# Fitting a nanobody to a charged helical face

A surface rich in charged and polar side chains poses a chemical problem: water already serves those groups well, and a binder has to replace whatever it displaces. The target here, a CdiI immunity protein domain-containing protein from an Acidobacteriota bacterium, offers such a surface, with acids, arginines and a few nonpolar residues spread over its helices.

Target sequence: MSRGDDSRIDPADYSALSNFLRGYLHEDSALEYESPRAAAQAFRKDADERETSIVRSELDHLLQVTSAVPESQLIRILADQLGCRRHFRTRKEVEQLRDALK

Starting nanobody (VHH): QVQLQESGGGLVQPGGSLRLSCSASGSISSFLAVGWYRQALGKQRELVANIDRFGPIIYIDSVKGRFTISRDNAKNMVYLQMNSLKPEDTAVYFCNALRAGPGGGGPNIDYWGQGTQVTVSS

This is the structural model for those sequences.
């Protein structure tokens, strides 16, 4: 499935998601939040409904465009391109983060 | 910085139509969202319609079916077609654009136009 650069993304298309990941799922986030779900809940309280909707929409779009690539590549995109420092192991965990941003 | 300029407001009779336009000095395709808000005299500014970059178009209930937001990325324009206008639609209408904040974790940045008056009166 992953062949060369066919699943490349443009990080500029995911800037709100990246801001969320860098701010709430940073290297020390486990000291502040019990889980990625708790981090998402804190973000919803800090942000307004429009900002939360934008982040969820970007994450949903990322999940759609990476649906045919290995989950390890999705995890690397989140970490290496979008700044997530909280470790995700599976696509399902990332989907659970999206659903917590409702 | 991004500058937004509204036009197309005016005085119209109930049931009438107006088309608001918003020109942006920069590329709107790079914004997280673009939209229209309104503020009636003595009231707080409220969302009217919004287009997320990847999400659905959102309208408040009171304008659904009557107002249509659209954008033209090539011309850096955002539009609000307002049909079946009612006196309660009377307000200053503001174009809004939301851009990602600098760096990680920072707040996003709202840009606002100066506003255009819409008055619906017999």
């Amino acid at each position: 499935m992953s062949r060369g650069d066919d699943s490349r993304i443009d990080p500029a298309d995911y800037s709100a998601l990246s801001n969320f990941l860098r701010g709430y799922l940073h290297e020390d986030s486990a000291l502040e939040y019990e889980s990625p779900r708790a981090a998402a809940q804190a973000f919803r309280k800090d942000a307004d409904e429009r900002e939360t909707s934008i982040v969820r929409s970007e994450l949903d779009h990322l999940l759609q465009v990476t649906s045919a690539v290995p989950e390890s590549q999705l995890i690397r995109i989140l970490a290496d391109q979008l700044g997530c420092r909280r470790h995700f192991r599976t696509r399902k965990e990332v989907e659970q983060l999206r659903d917590a941003l409702k | 910085q991004v500058q937004l300029q509204e036009s197309g407001g005016g005085l119209v009779q109930p049931g009438g139509s107006l088309r608001l336009s918003c020109s942006a000095s920069g590329s709107i395709s790079s914004f997280l969202a673009v939209g229209w808000y309104r503020q009636a005299l003595g009231k707080q500014r409220e969302l009217v319609a919004n287009i997320d970059r990847f999400g659905p178009i959102i309208y408040i209930d009171s304008v659904k079916g009557r107002f249509t937001i659209s954008r033209d990325n090539a011309k850096n324009m955002v539009y609000l077609q307002m049909n079946s206008l009612k006196p309660e639609d009377t307000a200053v209408y503001f174009c809004n654009a939301l851009r990602a904040g600098p760096g990680g974790g920072g707040p996003n940045i709202d840009y606002w136009g100066q506003g255009t008056q819409v008055t619906v009166s017999s």

All structures and outcomes here are computed, and none is an experimental measurement. Residues are numbered sequentially along each chain, not by an antibody scheme. Each round is compared with the parent, the best design up to that point.

## The CDR2 tip and the surroundings of target Arg50

Round 1 pairs Phe54→Trp with Gly55→Glu in the binder's CDR2. Phe54 rests against target Asp13, Tyr14, Glu58 and His61, while Gly55 grazes target Ser57. With both swaps present, predicted binding appears diminished. No reliable pose emerges. A bulkier ring or a new acid near the target's own acids could be responsible, but the pair cannot be separated.

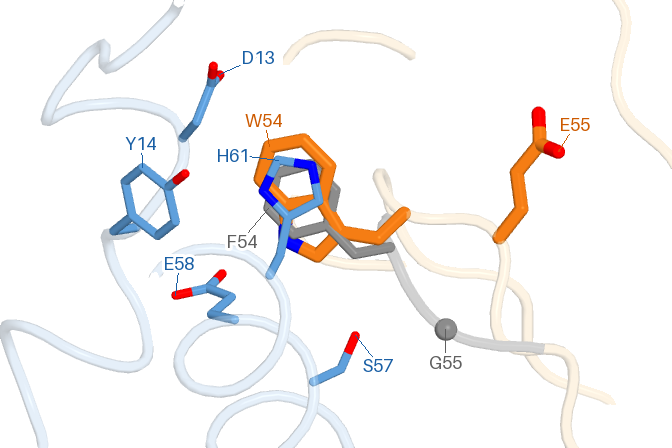
Phe54→Trp and Gly55→Glu near target Asp13, Tyr14, Ser57, Glu58 and His61, with old side chains gray, new ones orange and target residues blue. Here and below, any dashes link polar atoms that lie close in one sampled model; a bond that most other predictions lack is treated as absent in the text.

Round 2 tries Leu98→Asp in CDR3, where the leucine lies against target Arg50. If the binder acquires this swap, the complex is expected to be less stable. The model cannot place the variant with confidence. An acid beside an arginine looks attractive, but this spot probably needs nonpolar contact.

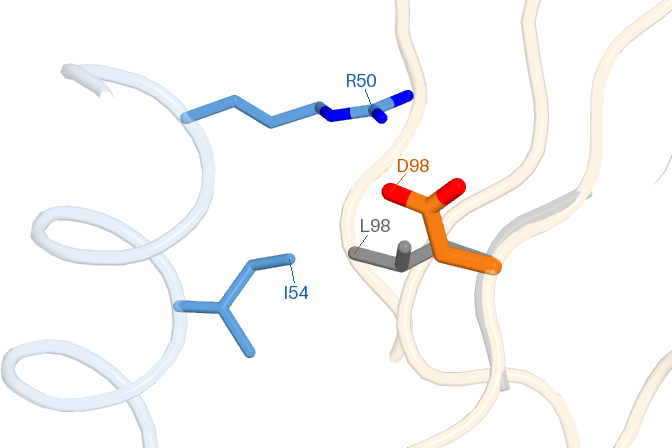
Leu98→Asp laid onto the parent's pose, beside target Arg50 and Ile54.

Round 3 makes Asn50→Asp in CDR2, where the asparagine only brushes target Arg50. This swap is predicted to favor complex formation, and it enters the parent. Asp50 presses against the arginine and forms a salt bridge with it. Binder Ile58 also gains contact with target Glu49, although binder Gly105 loses its backbone hydrogen bond to target Asn19. A closer fit around the arginine may explain the gain.

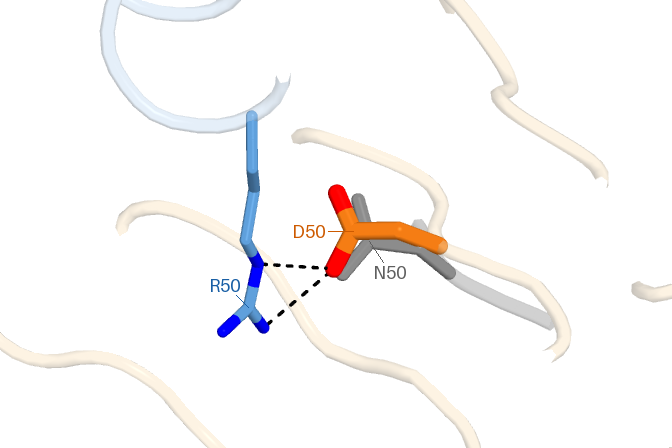
Asn50→Asp beside target Arg50.

Round 4 tests Gly101→Ser at a CDR3 position with no lasting target contact. The prediction flags a possible no-op for affinity, so the parent stays. Serine makes no steady contact either, and presumably just faces solvent.

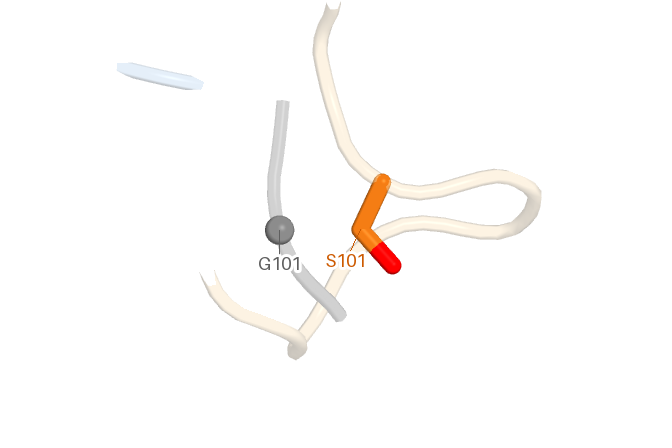
Gly101→Ser, with no target residue close enough to draw.

Round 5 returns to the leucine lying against target Arg50 with Leu98→Val. This binder is predicted to underperform the parent. Valine hardly reaches the arginine, suggesting that nonpolar character is not enough without length.

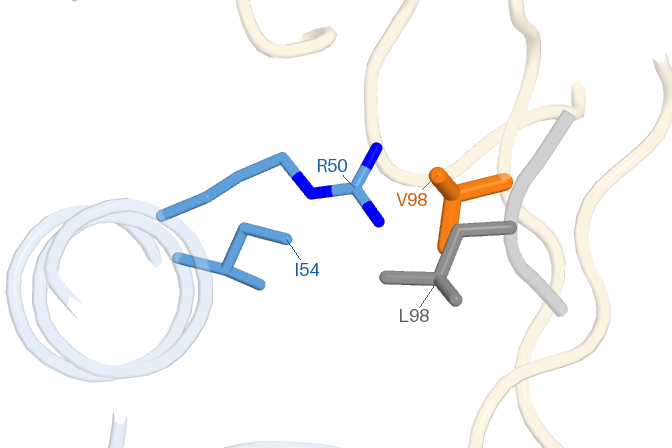
Leu98→Val near target Arg50 and Ile54.

Round 6 replaces the same Arg50 contact through Leu98→Phe. The modelled effect on binding is a reduction. The ring touches target Arg50, Glu51 and Ile54, but binder Asp50 loses its salt bridge. Extra bulk may disturb the arginine's position, and leucine seems the best fit of the residues tried.

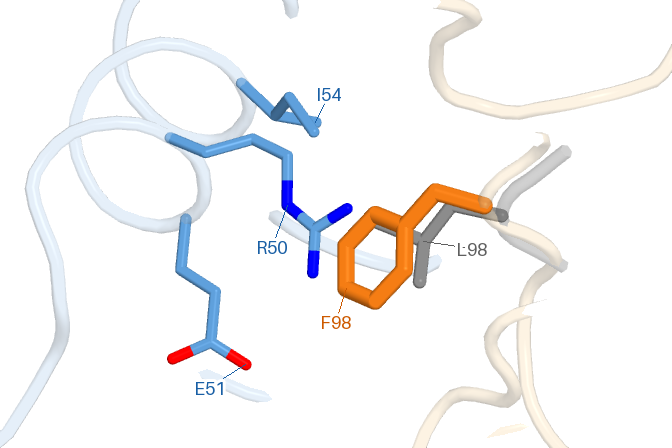
Leu98→Phe among target Arg50, Glu51 and Ile54.

## CDR2 and the patch around target Asp13

Round 7 combines Arg53→Asn in CDR2 with Gly104→Leu in CDR3. Binder Arg53 forms a salt bridge with target Asp13, whereas Gly104 has no steady partner. In the presence of both swaps, predicted binding appears greatly diminished, and the model finds no convincing pose. Losing the charge pair is a plausible cause, though this round isolates neither swap.

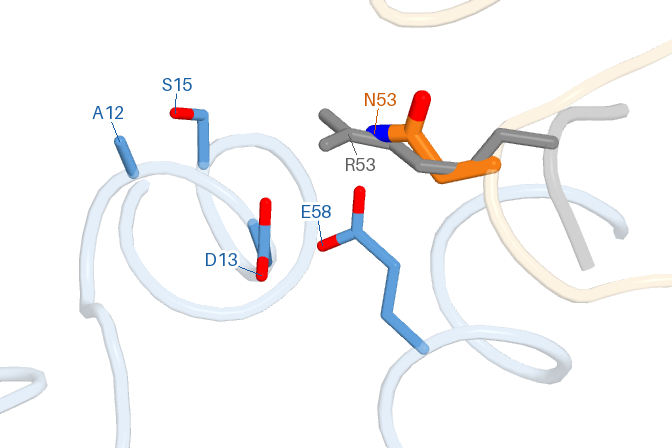
Arg53→Asn near target Ala12, Asp13, Ser15 and Glu58.

Round 8 makes Arg53→Ile alone, again replacing the partner of target Asp13. Assuming this swap, the complex is expected to be much less stable. Its pose is again uncertain. Changing this position is therefore enough to do the damage, probably because isoleucine offers the acidic patch neither charge nor side-chain hydrogen bonds.

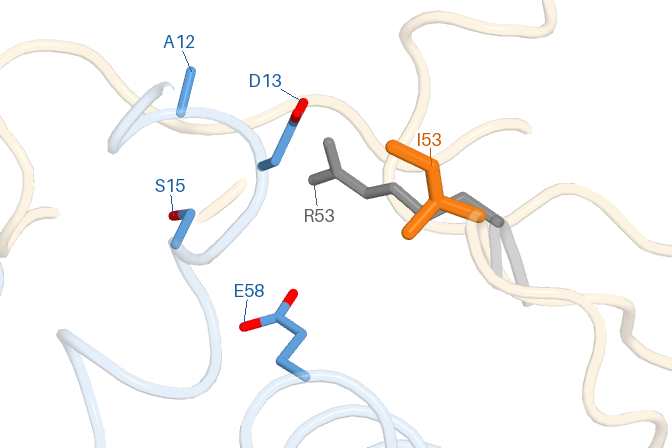
Arg53→Ile near target Ala12, Asp13, Ser15 and Glu58.

Round 9 brings Phe54→Tyr together with Pro56→Thr. The binder's phenylalanine leans on target Glu58 and His61, and its proline skims target Ser57. The pair is predicted to favor complex formation strongly, and both swaps carry forward. Tyr54 keeps the ring contacts and hydrogen-bonds to the backbone of target Asp13, as binder Arg53 now does too. Thr56 hydrogen-bonds to target Ser57. Each new hydroxyl plausibly suits this polar surface, but neither can claim the credit alone.

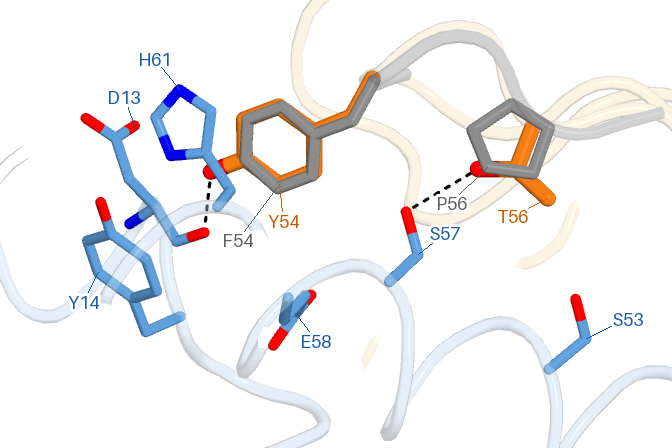
Phe54→Tyr and Pro56→Thr near target Asp13, Tyr14, Ser57, Glu58 and His61.

Round 10 tries Arg53→Lys. In this parent, the arginine lies against target Asp13, hydrogen-bonds to Ser15 and the backbone of Ala12 and Asp13, and forms a salt bridge with target Glu58. The prediction flags a possible affinity loss. Lysine keeps the Ala12 and Asp13 contacts but misses Ser15 and Glu58. Charge alone seems insufficient, as arginine's broad guanidinium group can serve more partners at once.

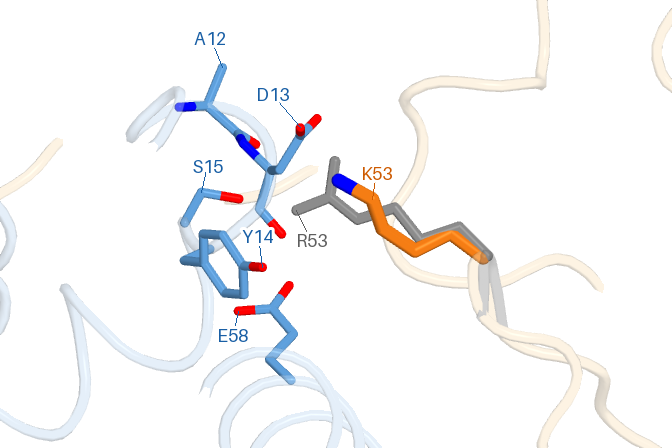
Arg53→Lys near target Ala12, Asp13, Tyr14, Ser15 and Glu58.

## Along the helix from target Glu49 to His61

Round 11 introduces Ile58→His in CDR2, where the isoleucine sits against target Glu49 and Ser53. This binder is predicted to underperform the parent by a wide margin. Histidine holds no steady contact, and a new hydrogen bond from binder Gly105's backbone to target Asn19 does not compensate. A flat, polar ring probably cannot reproduce the isoleucine's packing.

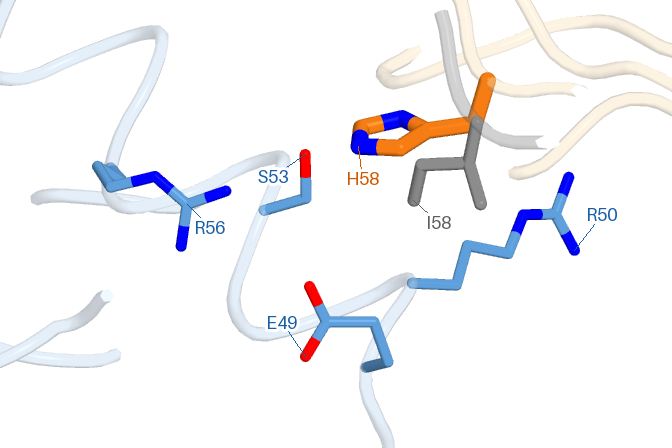
Ile58→His near target Glu49, Arg50, Ser53 and Arg56.

Round 12 tests Asp50→Leu, replacing the binder residue that both nestles against target Arg50 and pairs with its charge. The computed effect on binding is about neutral, and Asp50 stays. Leucine keeps the packing without the salt bridge. This refines round 3: close contact may matter more here than charge, or better nonpolar contact may offset the lost ion pair.

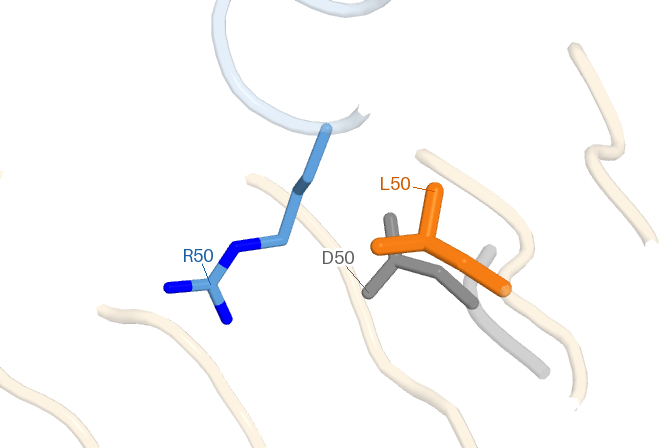
Asp50→Leu beside target Arg50.

Round 13 makes Tyr54→Thr. The binder's tyrosine covers target Glu58 and His61 and hydrogen-bonds to the backbone of target Asp13. With threonine present, predicted binding appears sharply diminished. The variant has no dependable pose. A hydroxyl on a short side chain probably cannot replace the ring's surface and reach.

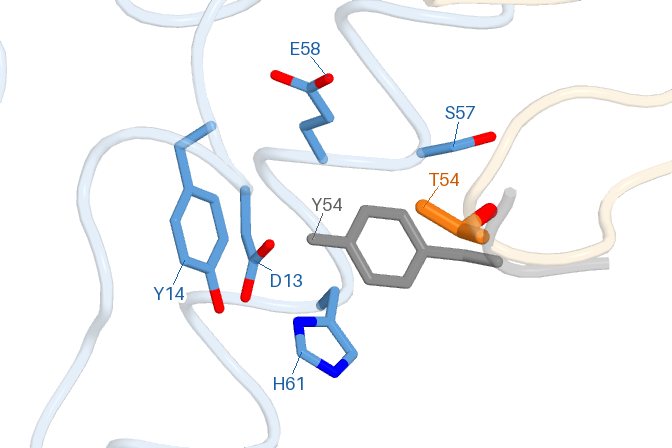
Tyr54→Thr near target Asp13, Tyr14, Ser57, Glu58 and His61.

## The CDR3 loop and the CDR2 contacts

Round 14 tries Gly104→Asp, where the binder's glycine just grazes target Asn19. Assuming this swap, the complex is expected to be about as stable as before, so it is not kept. Asp104 hydrogen-bonds to Asn19 through its backbone, but its acid forms no salt bridge with nearby target Arg22. An exposed hydrogen bond may gain little over bonding to water.

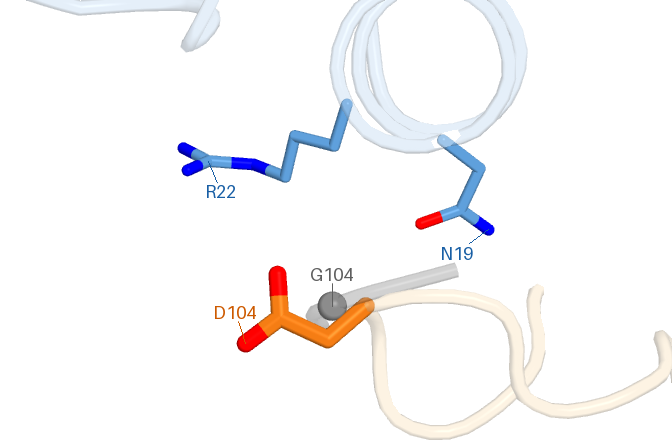
Gly104→Asp near target Asn19 and Arg22.

Round 15 makes Asn96→Ser in CDR3, where the asparagine hydrogen-bonds to target Arg50. The model predicts that this strongly disfavors complex formation. Serine still bonds to the arginine through both side chain and backbone, yet the hydrogen bond from binder Tyr37 and the salt bridge from binder Asp110 to that arginine disappear. Asn96 likely holds it where these other partners can reach it.

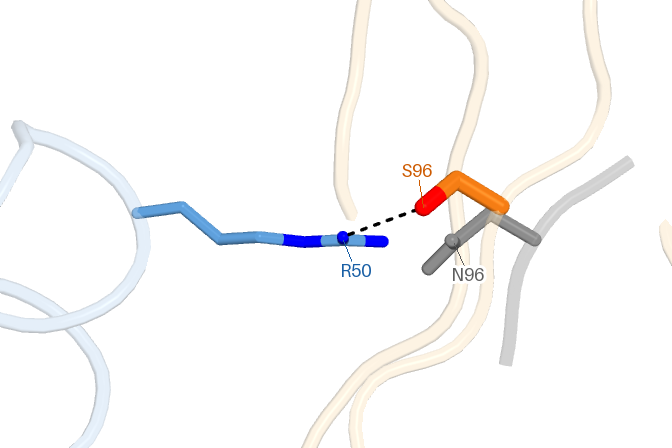
Asn96→Ser beside target Arg50.

Round 16 tests Arg53→Tyr, replacing the binder's link to target Ala12, Asp13, Ser15 and Glu58. The prediction flags a possible large affinity loss. Tyrosine touches and hydrogen-bonds to Asp13 but loses the other partners. As with the earlier replacements, the likely shortfall is arginine's combination of charge, reach and hydrogen-bond donors.

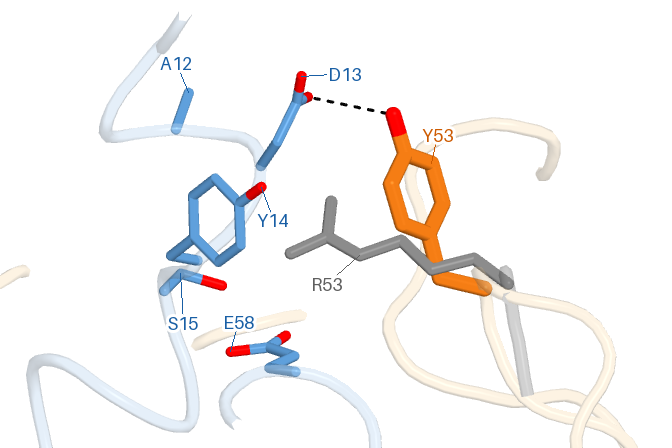
Arg53→Tyr near target Ala12, Asp13, Tyr14, Ser15 and Glu58.

Round 17 makes Gly104→Pro at the glycine that brushes target Asn19. This binder is predicted to outbind the parent, and it takes the parent's place. Proline settles against target Arg22, while the backbones of binder Gly101 and Gly105 gain hydrogen bonds to Asn19. Its ring may stiffen the glycine-rich loop in a useful shape, which aspartate would be less able to do.

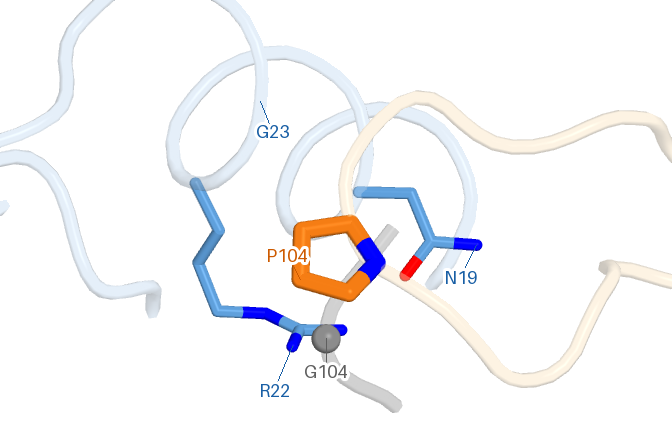
Gly104→Pro near target Asn19, Arg22 and Gly23.

Round 18 tries Ile58→Thr, with the binder's isoleucine resting on target Glu49. Judged against the parent, the predicted effect on binding is a large reduction. Threonine, like histidine, keeps no steady contact. It shares isoleucine's branching but is shorter and more polar, which suggests that this position needs nonpolar bulk.

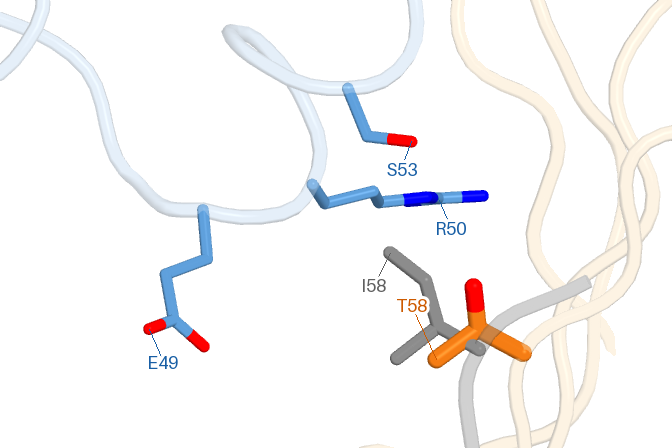
Ile58→Thr near target Glu49, Arg50 and Ser53.

## The whole interface

The best design carries Asn50→Asp, Phe54→Tyr, Pro56→Thr and Gly104→Pro. It is predicted to bind far better than the starting nanobody, and its interface is modelled with confidence.

Final sequence: QVQLQESGGGLVQPGGSLRLSCSASGSISSFLAVGWYRQALGKQRELVADIDRYGTIIYIDSVKGRFTISRDNAKNMVYLQMNSLKPEDTAVYFCNALRAGPGPGGPNIDYWGQGTQVTVSS

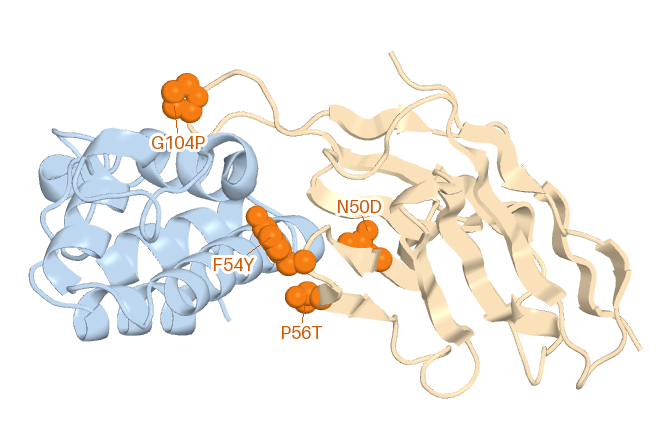
The whole final complex, with the target pale blue, the binder pale orange and side chains that differ from the start as orange spheres.

The predictions favor a binder that encloses target Arg50, with Tyr37, Asn96 and Asp110 as polar partners and Leu98 alongside. Binder position 50 accepts either aspartate or leucine against that arginine.

In CDR2, they favor arginine at binder position 53, spanning target Ala12, Asp13, Ser15 and Glu58, and an aromatic ring at 54 against target Glu58 and His61. Tyr54 with Thr56 is the preferred pairing, and binder Ile58 supplies nonpolar contact with target Glu49. In CDR3, proline is favored at 104, beside target Arg22, while binder position 101 tolerates serine without benefit.

The predictions argue against replacing binder Arg53, even with lysine, shortening Asn96, removing the ring at 54, placing polar residues at 58, or making position 98 smaller, bulkier or acidic. On this target, a new contact seems useful only when it leaves the surrounding network in place.